# Mutations in a minibinder against an Aspergillus translationally-controlled tumor protein homolog

The target was the translationally-controlled tumor protein homolog from Aspergillus.

Target sequence: MYVYKDVLTGAKLFVDLSPITEVDGFVYEVECPKEVDILETFNLQPVEMDKDSYHNYTRKYLRHLSHHLLSKSDNREEVLAFGKSFDAYVKDKVLPHFDDFEPVWFKGESKMVLLIGKRDDGTLYLKYWKHGLEREEVEEENERDEWEFKYGKYGSHHEEEEDDDDDEN

Starting binder sequence: QRPLTEEEKAKKLKLFKQLAEVMLEVNGQPVNDKGEVEWLQDAEPGEYSEQEAELVRQAIEEVLAAQ

Computed backbone of the complex, before any changes:
């Protein structure tokens, strides 16, 4: 499995245990697993933002992200093209429908403000900025088990019911 | 905060100029009616050191002068 990390802070935000859809070439929409709480599973808290406050914050976020991208590649034209696309997406796809989304923060160290959306069938999802993410393979079985537990993927196996013995052997 | 070396200042100034160009193209107005740099007014406390804030102001000044 792959973990997706905030490129600015290194925070582990989500894993590919639920559907991830790339939208418009620069947004990942991550589906919330069924029967789990989206805020708890993704370690989020609601934020009080109106449309203008959200827009201002996305411009602050773009500054941080652009600074990061420029420090790595020195490719001004690519960063400018990203910045225009980011701002256009916010203005054209988010702000006109802002009341349909819920802005949330990652409780850990992240500068990305996220949006909770709802599909027509009631399924919740999160919008993450693709260029603010870096993915890494999860190598440790212990970490993989923790993520599976969070996503409700922990087994309904009855091995734990069978094992009543707590001895050291 | 320790003083930046001249090499560190030059590197930061170059990045801040590139960033100012990006933000000017996207936002259109890096300075308010009082001549204050908008991104510094919107910055979190401690986001920029005094040396960095001066380099940001210098970067914006140079980018606007090149217009």
């Amino acid at each position: 499995m792959y973990v997706y990390k905030d490129v600015l802070t290194g925070a582990k935000l989500f894993v590919d245990l639920s559907p991830i859809t790339e939208v418009d070439g620069f947004v990942y929409e991550v589906e919330c697993p069924k029967e789990v709480d989206i805020l708890e599973t993704f370690n989020l808290q609601p934020v009080e933002m109106d449309k203008d406050s959200y827009h201002n914050y996305t411009r602050k976020y773009l500054r941080h992200l652009s600074h990061h991208l420029l420090s790595k590649s020195d490719n001004r034209e690519e960063v400018l093209a990203f910045g225009k696309s980011f701002d256009a997406y916010v203005k054209d796809k988010v702000l006109p429908h802002f009341d349909d989304f819920e802005p949330v923060w990652f409780k850990g160290e992240s500068k990305m403000v996220l949006l909770i959306g709802k599909r027509d069938d009631g399924t919740l999802y999160l919008k993450y900025w693709k260029h603010g993410l870096e993915r890494e393979e999860v190598e440790e079985e212990n970490e993989r088990d923790e993520w599976e537990f969070k996503y409700g993927k922990y087994g309904s196996h009855h091995e734990e019911e069978e094992d009543d013995d707590d001895d050291e052997n | 905060q320790r003083p930046l070396t001249e090499e560190e200042k030059a590197k930061k100034l170059k990045l801040f100029k590139q960033l100012a160009e990006v933000m000017l193209e996207v936002n259109g107005q890096p300075v308010n009616d009082k001549g204050e740099v908008e991104w510094l007014q919107d910055a979190e406390p401690g986001e920029y050191s005094e040396q960095e804030a001066e380099l940001v102001r210098q970067a914006i000044e140079e980018v606007l002068a090149a217009q």

All structures and binding effects were computed rather than measured, and may be mistaken.

## Design 1: p.Asp42Asn/p.Glu44Asp

With p.Asp42Asn/p.Glu44Asp adopted, the target was predicted to be held more tightly than by the starting binder. In binder helix 2, Asn42 kept the backbone hydrogen bond to target Lys60 but no longer packed against it. In the following loop, Glu44 had lacked a steady contact, whereas Asp44 formed salt bridges with target Lys60 and Lys111. This charge pairing plausibly helped, although neither mutation was tested alone. The design became the template.

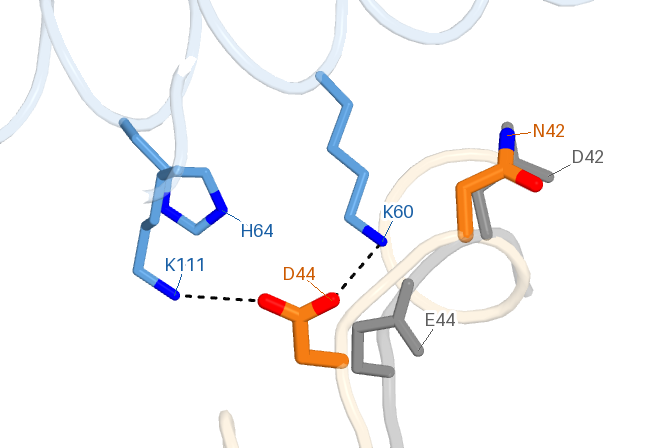
Binder p.Asp42Asn/p.Glu44Asp, with old side chains in gray, new ones in orange, and target Lys60, His64 and Lys111 in blue. Each close-up shows one of several predicted models, with close polar atoms joined by dashes; the text counts only contacts that most of the models share.

## Design 2: p.Leu15Phe/p.Gln18Phe

The modeled complex suggested that p.Leu15Phe/p.Gln18Phe greatly loosened binding relative to the template. Both helix 1 positions kept their target partners: His67 and Leu70 for residue 15, Leu70 and Arg76 for residue 18. The contacts did not explain the loss, though the rigid rings may have fitted poorly. The template was retained.

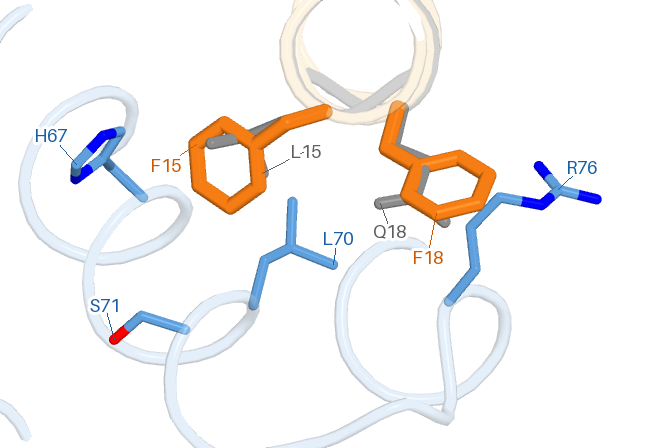
Binder p.Leu15Phe/p.Gln18Phe with target His67, Leu70, Ser71 and Arg76.

## Design 3: p.Leu19Phe/p.Tyr48Arg

For the binder carrying p.Leu19Phe/p.Tyr48Arg, predicted association was strongly disfavored relative to the template. In helix 1, Leu19 had rested against target Ser66, His67 and Leu70, while loop residue Tyr48 had hydrogen-bonded to target Arg63. The variant could not be placed reliably. Crowding at 19 and charge repulsion at 48 were possible causes, and the pair was dropped.

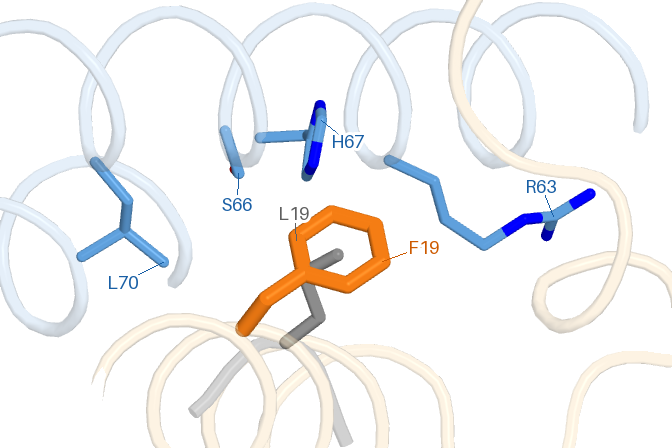
Binder p.Leu19Phe with target Arg63, Ser66, His67 and Leu70.

## Design 4: p.Gln18Lys/p.Gln41Phe

Once p.Gln18Lys/p.Gln41Phe was introduced, predicted binding was neither appreciably tighter nor weaker. Lys18 still touched target Leu70 but left Arg76, and helix 2 position 41 had no steady contact before or after. Binder Val26 traded target Arg59 and Leu62 for Lys84. A flexible, polar residue appeared acceptable at 18, but the template stayed unchanged.

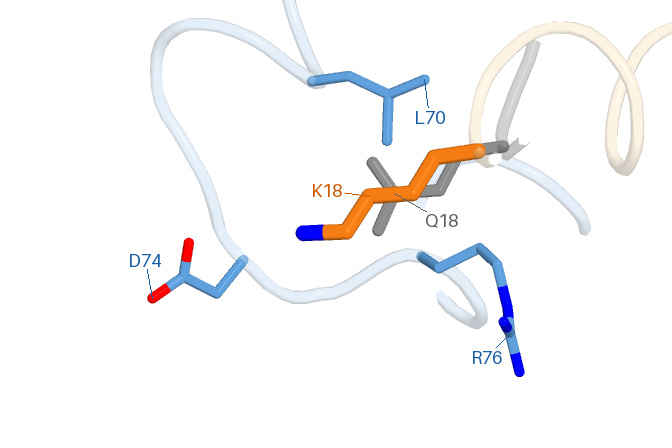
Binder p.Gln18Lys with target Leu70, Asp74 and Arg76.

## Design 5: p.Glu25Asp/p.Val26Tyr

The p.Glu25Asp/p.Val26Tyr binder was predicted to bind far more weakly than the template. In helix 1, the shorter Asp25 kept target Lys84 but lost Leu80, and Tyr26 kept Leu62 and Asp87 but lost Arg59. The salt bridge from binder Glu21 to target Arg76 and the Asn42 bond to target Lys60 also vanished, suggesting that the binder had shifted. Neither mutation was kept.

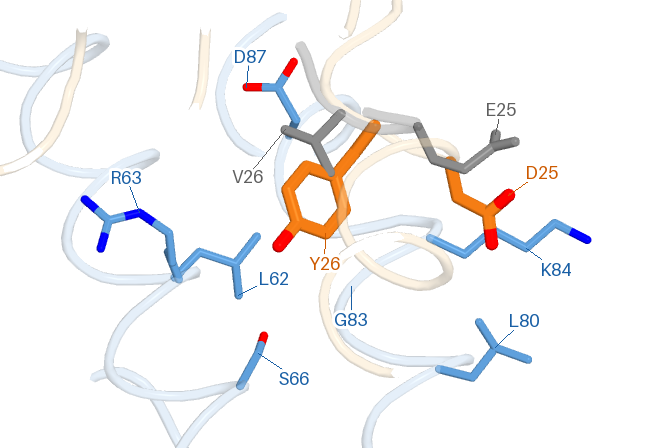
Binder p.Glu25Asp/p.Val26Tyr with target Leu62, Leu80, Lys84, Asp87 and nearby residues.

## Design 6: p.Val26Phe

In the p.Val26Phe variant, the binder's modeled hold on the target was weaker. Like tyrosine, Phe26 touched target Leu62 and Asp87 but not Arg59, and binder Asn42 again lost its bond to target Lys60. The site seemed too cramped for a ring, and valine was retained.

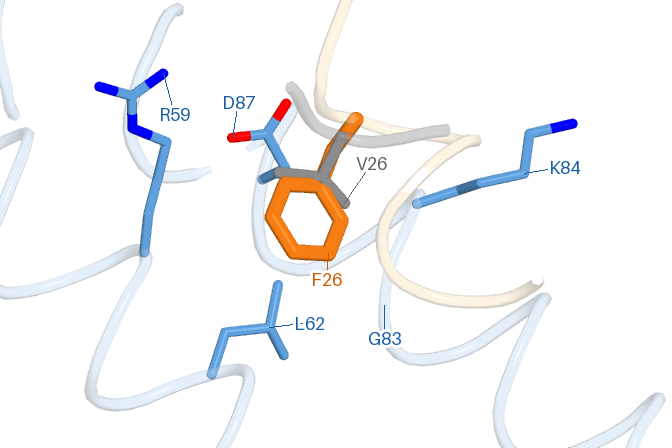
Binder p.Val26Phe with target Arg59, Leu62, Gly83, Lys84 and Asp87.

## Design 7: p.Leu15Tyr

With p.Leu15Tyr in place, the target was expected to be held far more weakly. Tyr15 still lay against target His67 and Leu70, but binder Gln18 lost target Arg76 and binder Val26 lost target Arg59. The ring may have displaced helix 1, consistent with design 2. Leucine remained.

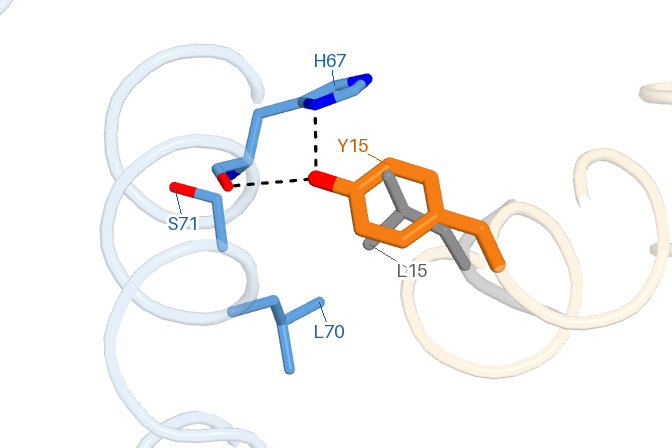
Binder p.Leu15Tyr with target His67, Leu70 and Ser71.

## Design 8: p.Glu21Arg

Modeling suggested that p.Glu21Arg loosened binding relative to the template. Glu21 in helix 1 had formed a salt bridge with target Arg76, whereas Arg21 brought a second positive charge beside it. Binder Val22 and Val26 also lost target Val79 and Arg59, respectively. Repulsion was the likely cause, and the mutation was discarded.

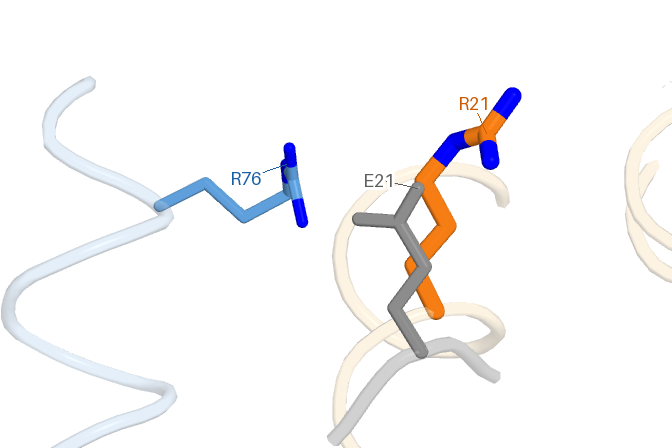
Binder p.Glu21Arg with target Arg76.

## Design 9: p.Glu25Lys/p.Ala43Arg

For p.Glu25Lys/p.Ala43Arg, computed association was about on par with the template. Lys25 kept target Leu80 but left Lys84, and loop residue 43 only grazed the target as either alanine or arginine. Binder Val26 again exchanged target Arg59 and Leu62 for Lys84. New contacts, from binder Leu15 to target Ser71 and binder Asp44 to target His64, may have offset the losses. The template was unchanged.

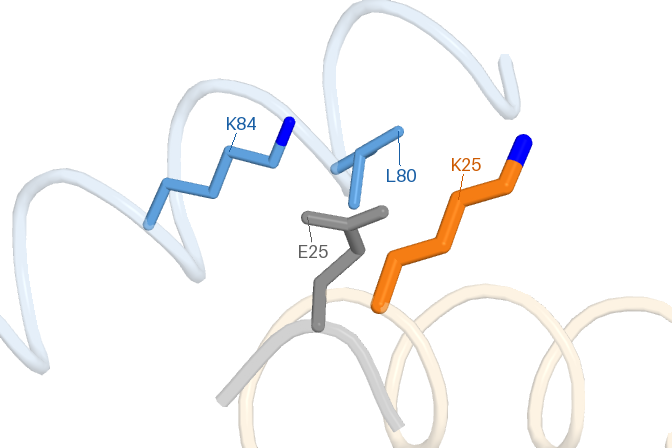
Binder p.Glu25Lys with target Leu80 and Lys84.

## Design 10: p.Val26Ile

Introducing p.Val26Ile produced a weaker predicted binder. Ile26 kept target Leu62 and Asp87 and exchanged Arg59 for Gly83 and Lys84, while binder Gln18 and Glu25 lost target Arg76 and Lys84, respectively. Even one extra carbon apparently disturbed the fit, so valine stayed.

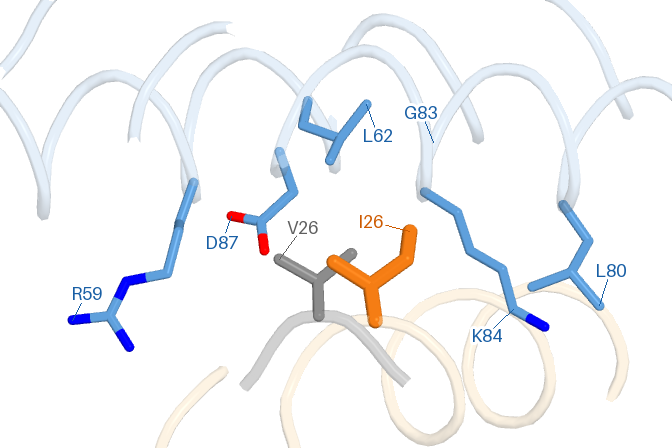
Binder p.Val26Ile with target Arg59, Leu62, Gly83, Lys84, Asp87 and Leu80.

## Design 11: p.Asn27Gln

The p.Asn27Gln binder was predicted to bind more strongly than the template. Asn27 in helix 1 had only brushed target Arg59, whereas Gln27 packed against it and formed hydrogen bonds, including one to its backbone. The longer side chain probably supplied the necessary reach. Nearby, binder Met23 gained target Leu62, and Val26 moved from target Arg59 and Leu62 to Lys84. This design became the template.

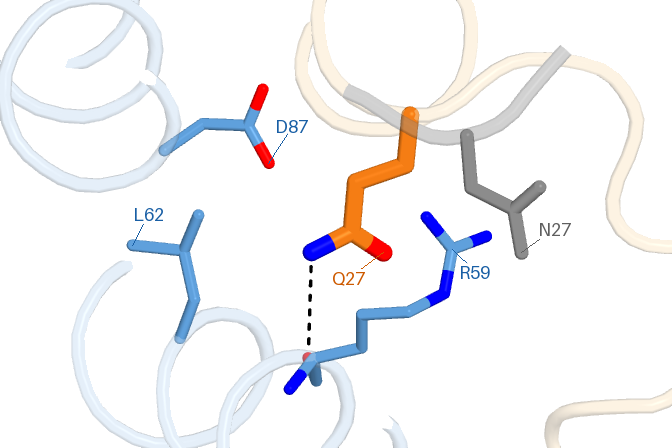
Binder p.Asn27Gln with target Arg59, Leu62 and Asp87.

## Design 12: p.Val22Arg/p.Glu25Phe

In the p.Val22Arg/p.Glu25Phe variant, the predicted hold was far weaker. Val22 in helix 1 had contacted target Val79 and Leu80, and Glu25 had contacted Leu80 and formed a salt bridge with Lys84. No dependable binding arrangement emerged. A large, charged arginine probably suited this hydrophobic patch poorly, but its effect was not isolated. Both mutations were dropped.

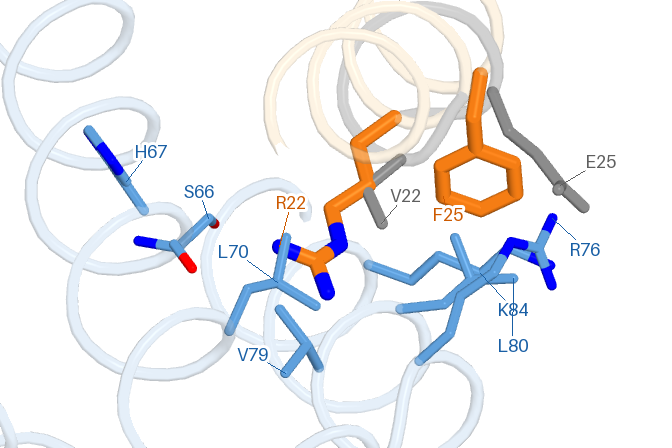
Binder p.Val22Arg/p.Glu25Phe, superimposed on the template's pose, with target Val79, Leu80, Lys84 and nearby residues.

## Design 13: p.Leu19Ala

With p.Leu19Ala adopted, the target was predicted to be held much more weakly. Ala19 reached only target His67, losing Ser66 and Leu70, and binder Asp44 lost its salt bridge to target Lys60. Binder Phe16 and Tyr48 gained contacts with target His67, but these apparently could not replace the leucine's close fit. Leucine was kept.

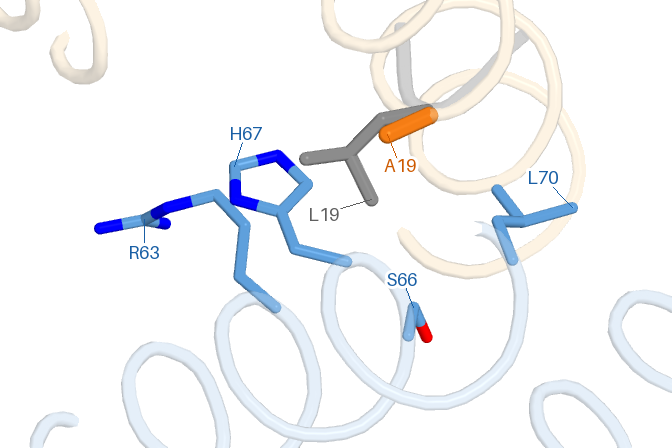
Binder p.Leu19Ala with target Arg63, Ser66, His67 and Leu70.

## Design 14: p.Gln27Phe

The model indicated that p.Gln27Phe loosened binding. Phe27 spread across target Arg59, Leu62 and Asp87, but the hydrogen bonds to Arg59 disappeared, and binder Met23 lost target Leu62. Broader packing seemed a poor substitute for the amide's polar contacts, and glutamine remained.

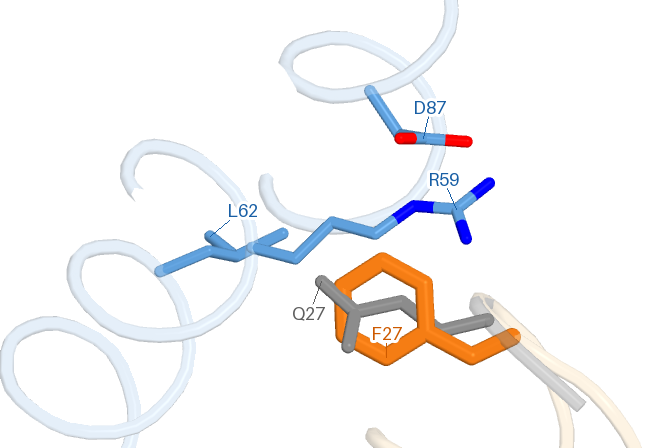
Binder p.Gln27Phe with target Arg59, Leu62 and Asp87.

## Design 15: p.Gln29Lys

For the binder carrying p.Gln29Lys, predicted association was favored over the template. This loop position had no steady target contact with either side chain, and binder Gln27 lost one hydrogen bond to target Arg59, so the contacts did not explain the gain. The design became the template.

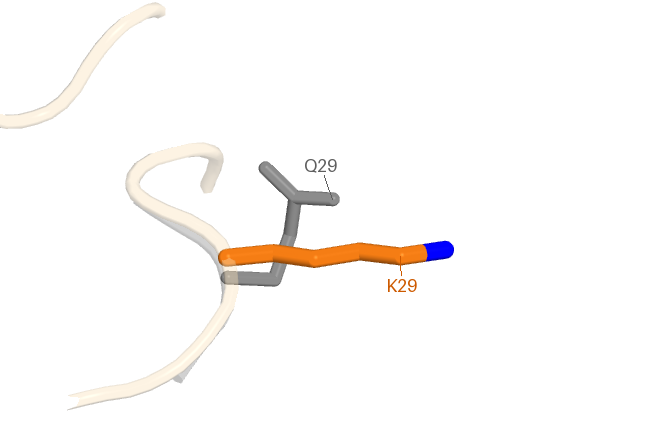
Binder p.Gln29Lys, with no target residue near enough to be drawn.

## Design 16: p.Gln18Tyr

Once p.Gln18Tyr was introduced, the design became a far weaker predicted binder. Gln18 had only skimmed target Leu70 and Asp74, whereas Tyr18 pressed against Leu70 and Arg76, and binder Leu19 gained target Arg63. The added contacts did not account for the decline, but designs 2 and 4 also fitted a preference for flexible, polar side chains over rings here. The template was retained.

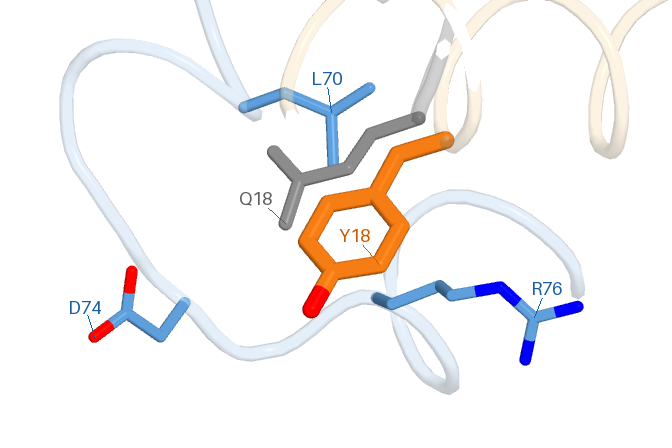
Binder p.Gln18Tyr with target Leu70, Asp74 and Arg76.

## Design 17: p.Gln27Phe/p.Arg57Glu

The p.Gln27Phe/p.Arg57Glu binder was computed to bind more weakly than the template. Phe27 again touched target Arg59, Leu62 and Asp87 while giving up the hydrogen bond to the Arg59 backbone. Position 57, in binder helix 3, made no steady contact before or after. Design 14 pointed to Phe27 as the likely cause, and neither mutation was kept.

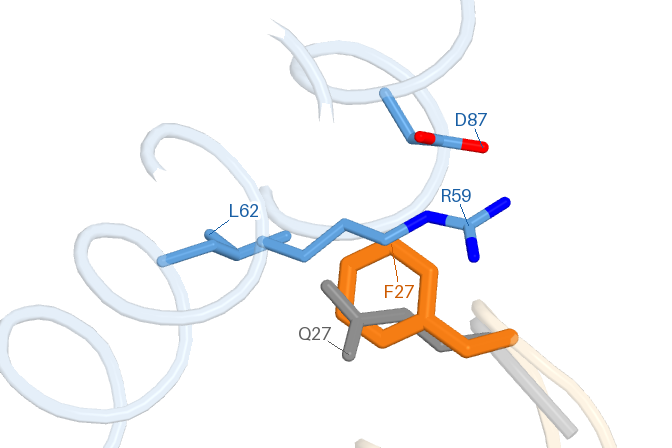
Binder p.Gln27Phe with target Arg59, Leu62 and Asp87.

## Design 18: p.Leu19Phe

In the p.Leu19Phe variant, the modeled hold was far weaker. Phe19 kept target Ser66, His67 and Leu70 and added Arg63. Binder Gln27 gained a hydrogen bond to target Arg63, but loop residues Glu47 and Tyr48 lost their salt bridge and hydrogen bond to it. The ring may have disrupted this polar network. With both alanine and phenylalanine disfavored, leucine appeared to be the fitting size and was retained.

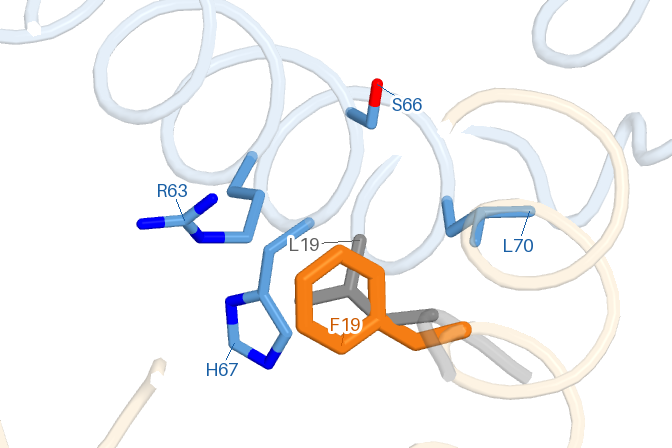
Binder p.Leu19Phe with target Arg63, Ser66, His67 and Leu70.

## Final design and target preferences

Design 15 was the best overall. It carried p.Asn27Gln/p.Gln29Lys/p.Asp42Asn/p.Glu44Asp and was predicted to bind far better than the starting binder, through a confidently modeled interface.

Final binder sequence: QRPLTEEEKAKKLKLFKQLAEVMLEVQGKPVNDKGEVEWLQNADPGEYSEQEAELVRQAIEEVLAAQ

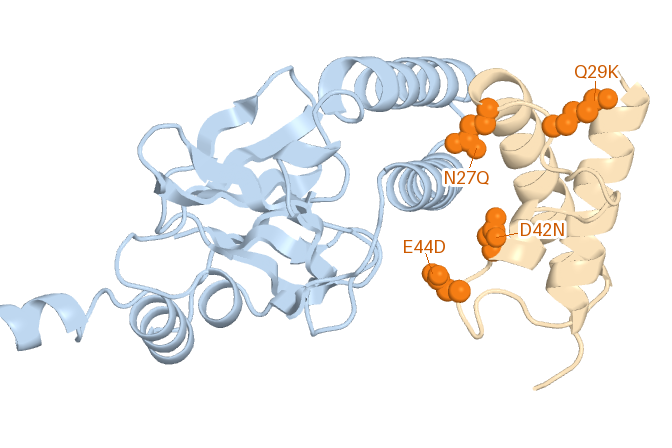
The final complex, with the target in pale blue, the binder in pale orange and side chains differing from the start as orange spheres.

The predictions favored closely fitted aliphatic side chains along binder helix 1: Leu15 and Leu19 against target His67 and Leu70, Val22 against Leu80, and Val26 against Gly83, Lys84 and Asp87. Met23, never mutated, covered target Leu62 and Arg63.

Around this core, they favored acidic or hydrogen-bonding partners for the target's basic residues. Binder Glu21 paired with target Arg76, Gln27 with the Arg59 backbone, Asn42 with Lys60, Asp44 with Lys60 and Lys111, and Glu47 and Tyr48 with Arg63, against which Trp39 also packed. Binder Glu25 paired with target Lys84, although lysine was tolerated at 25 in one double mutant. Lys29 was favored without an evident contact.

The predictions argued against aromatic rings at binder positions 15, 18, 19, 26 and 27, against shrinking Leu19 or enlarging Val26, and against a positive charge at 21. Extra contacts alone did not improve predicted binding, whereas polar groups that reached a complementary partner accompanied two of the three gains.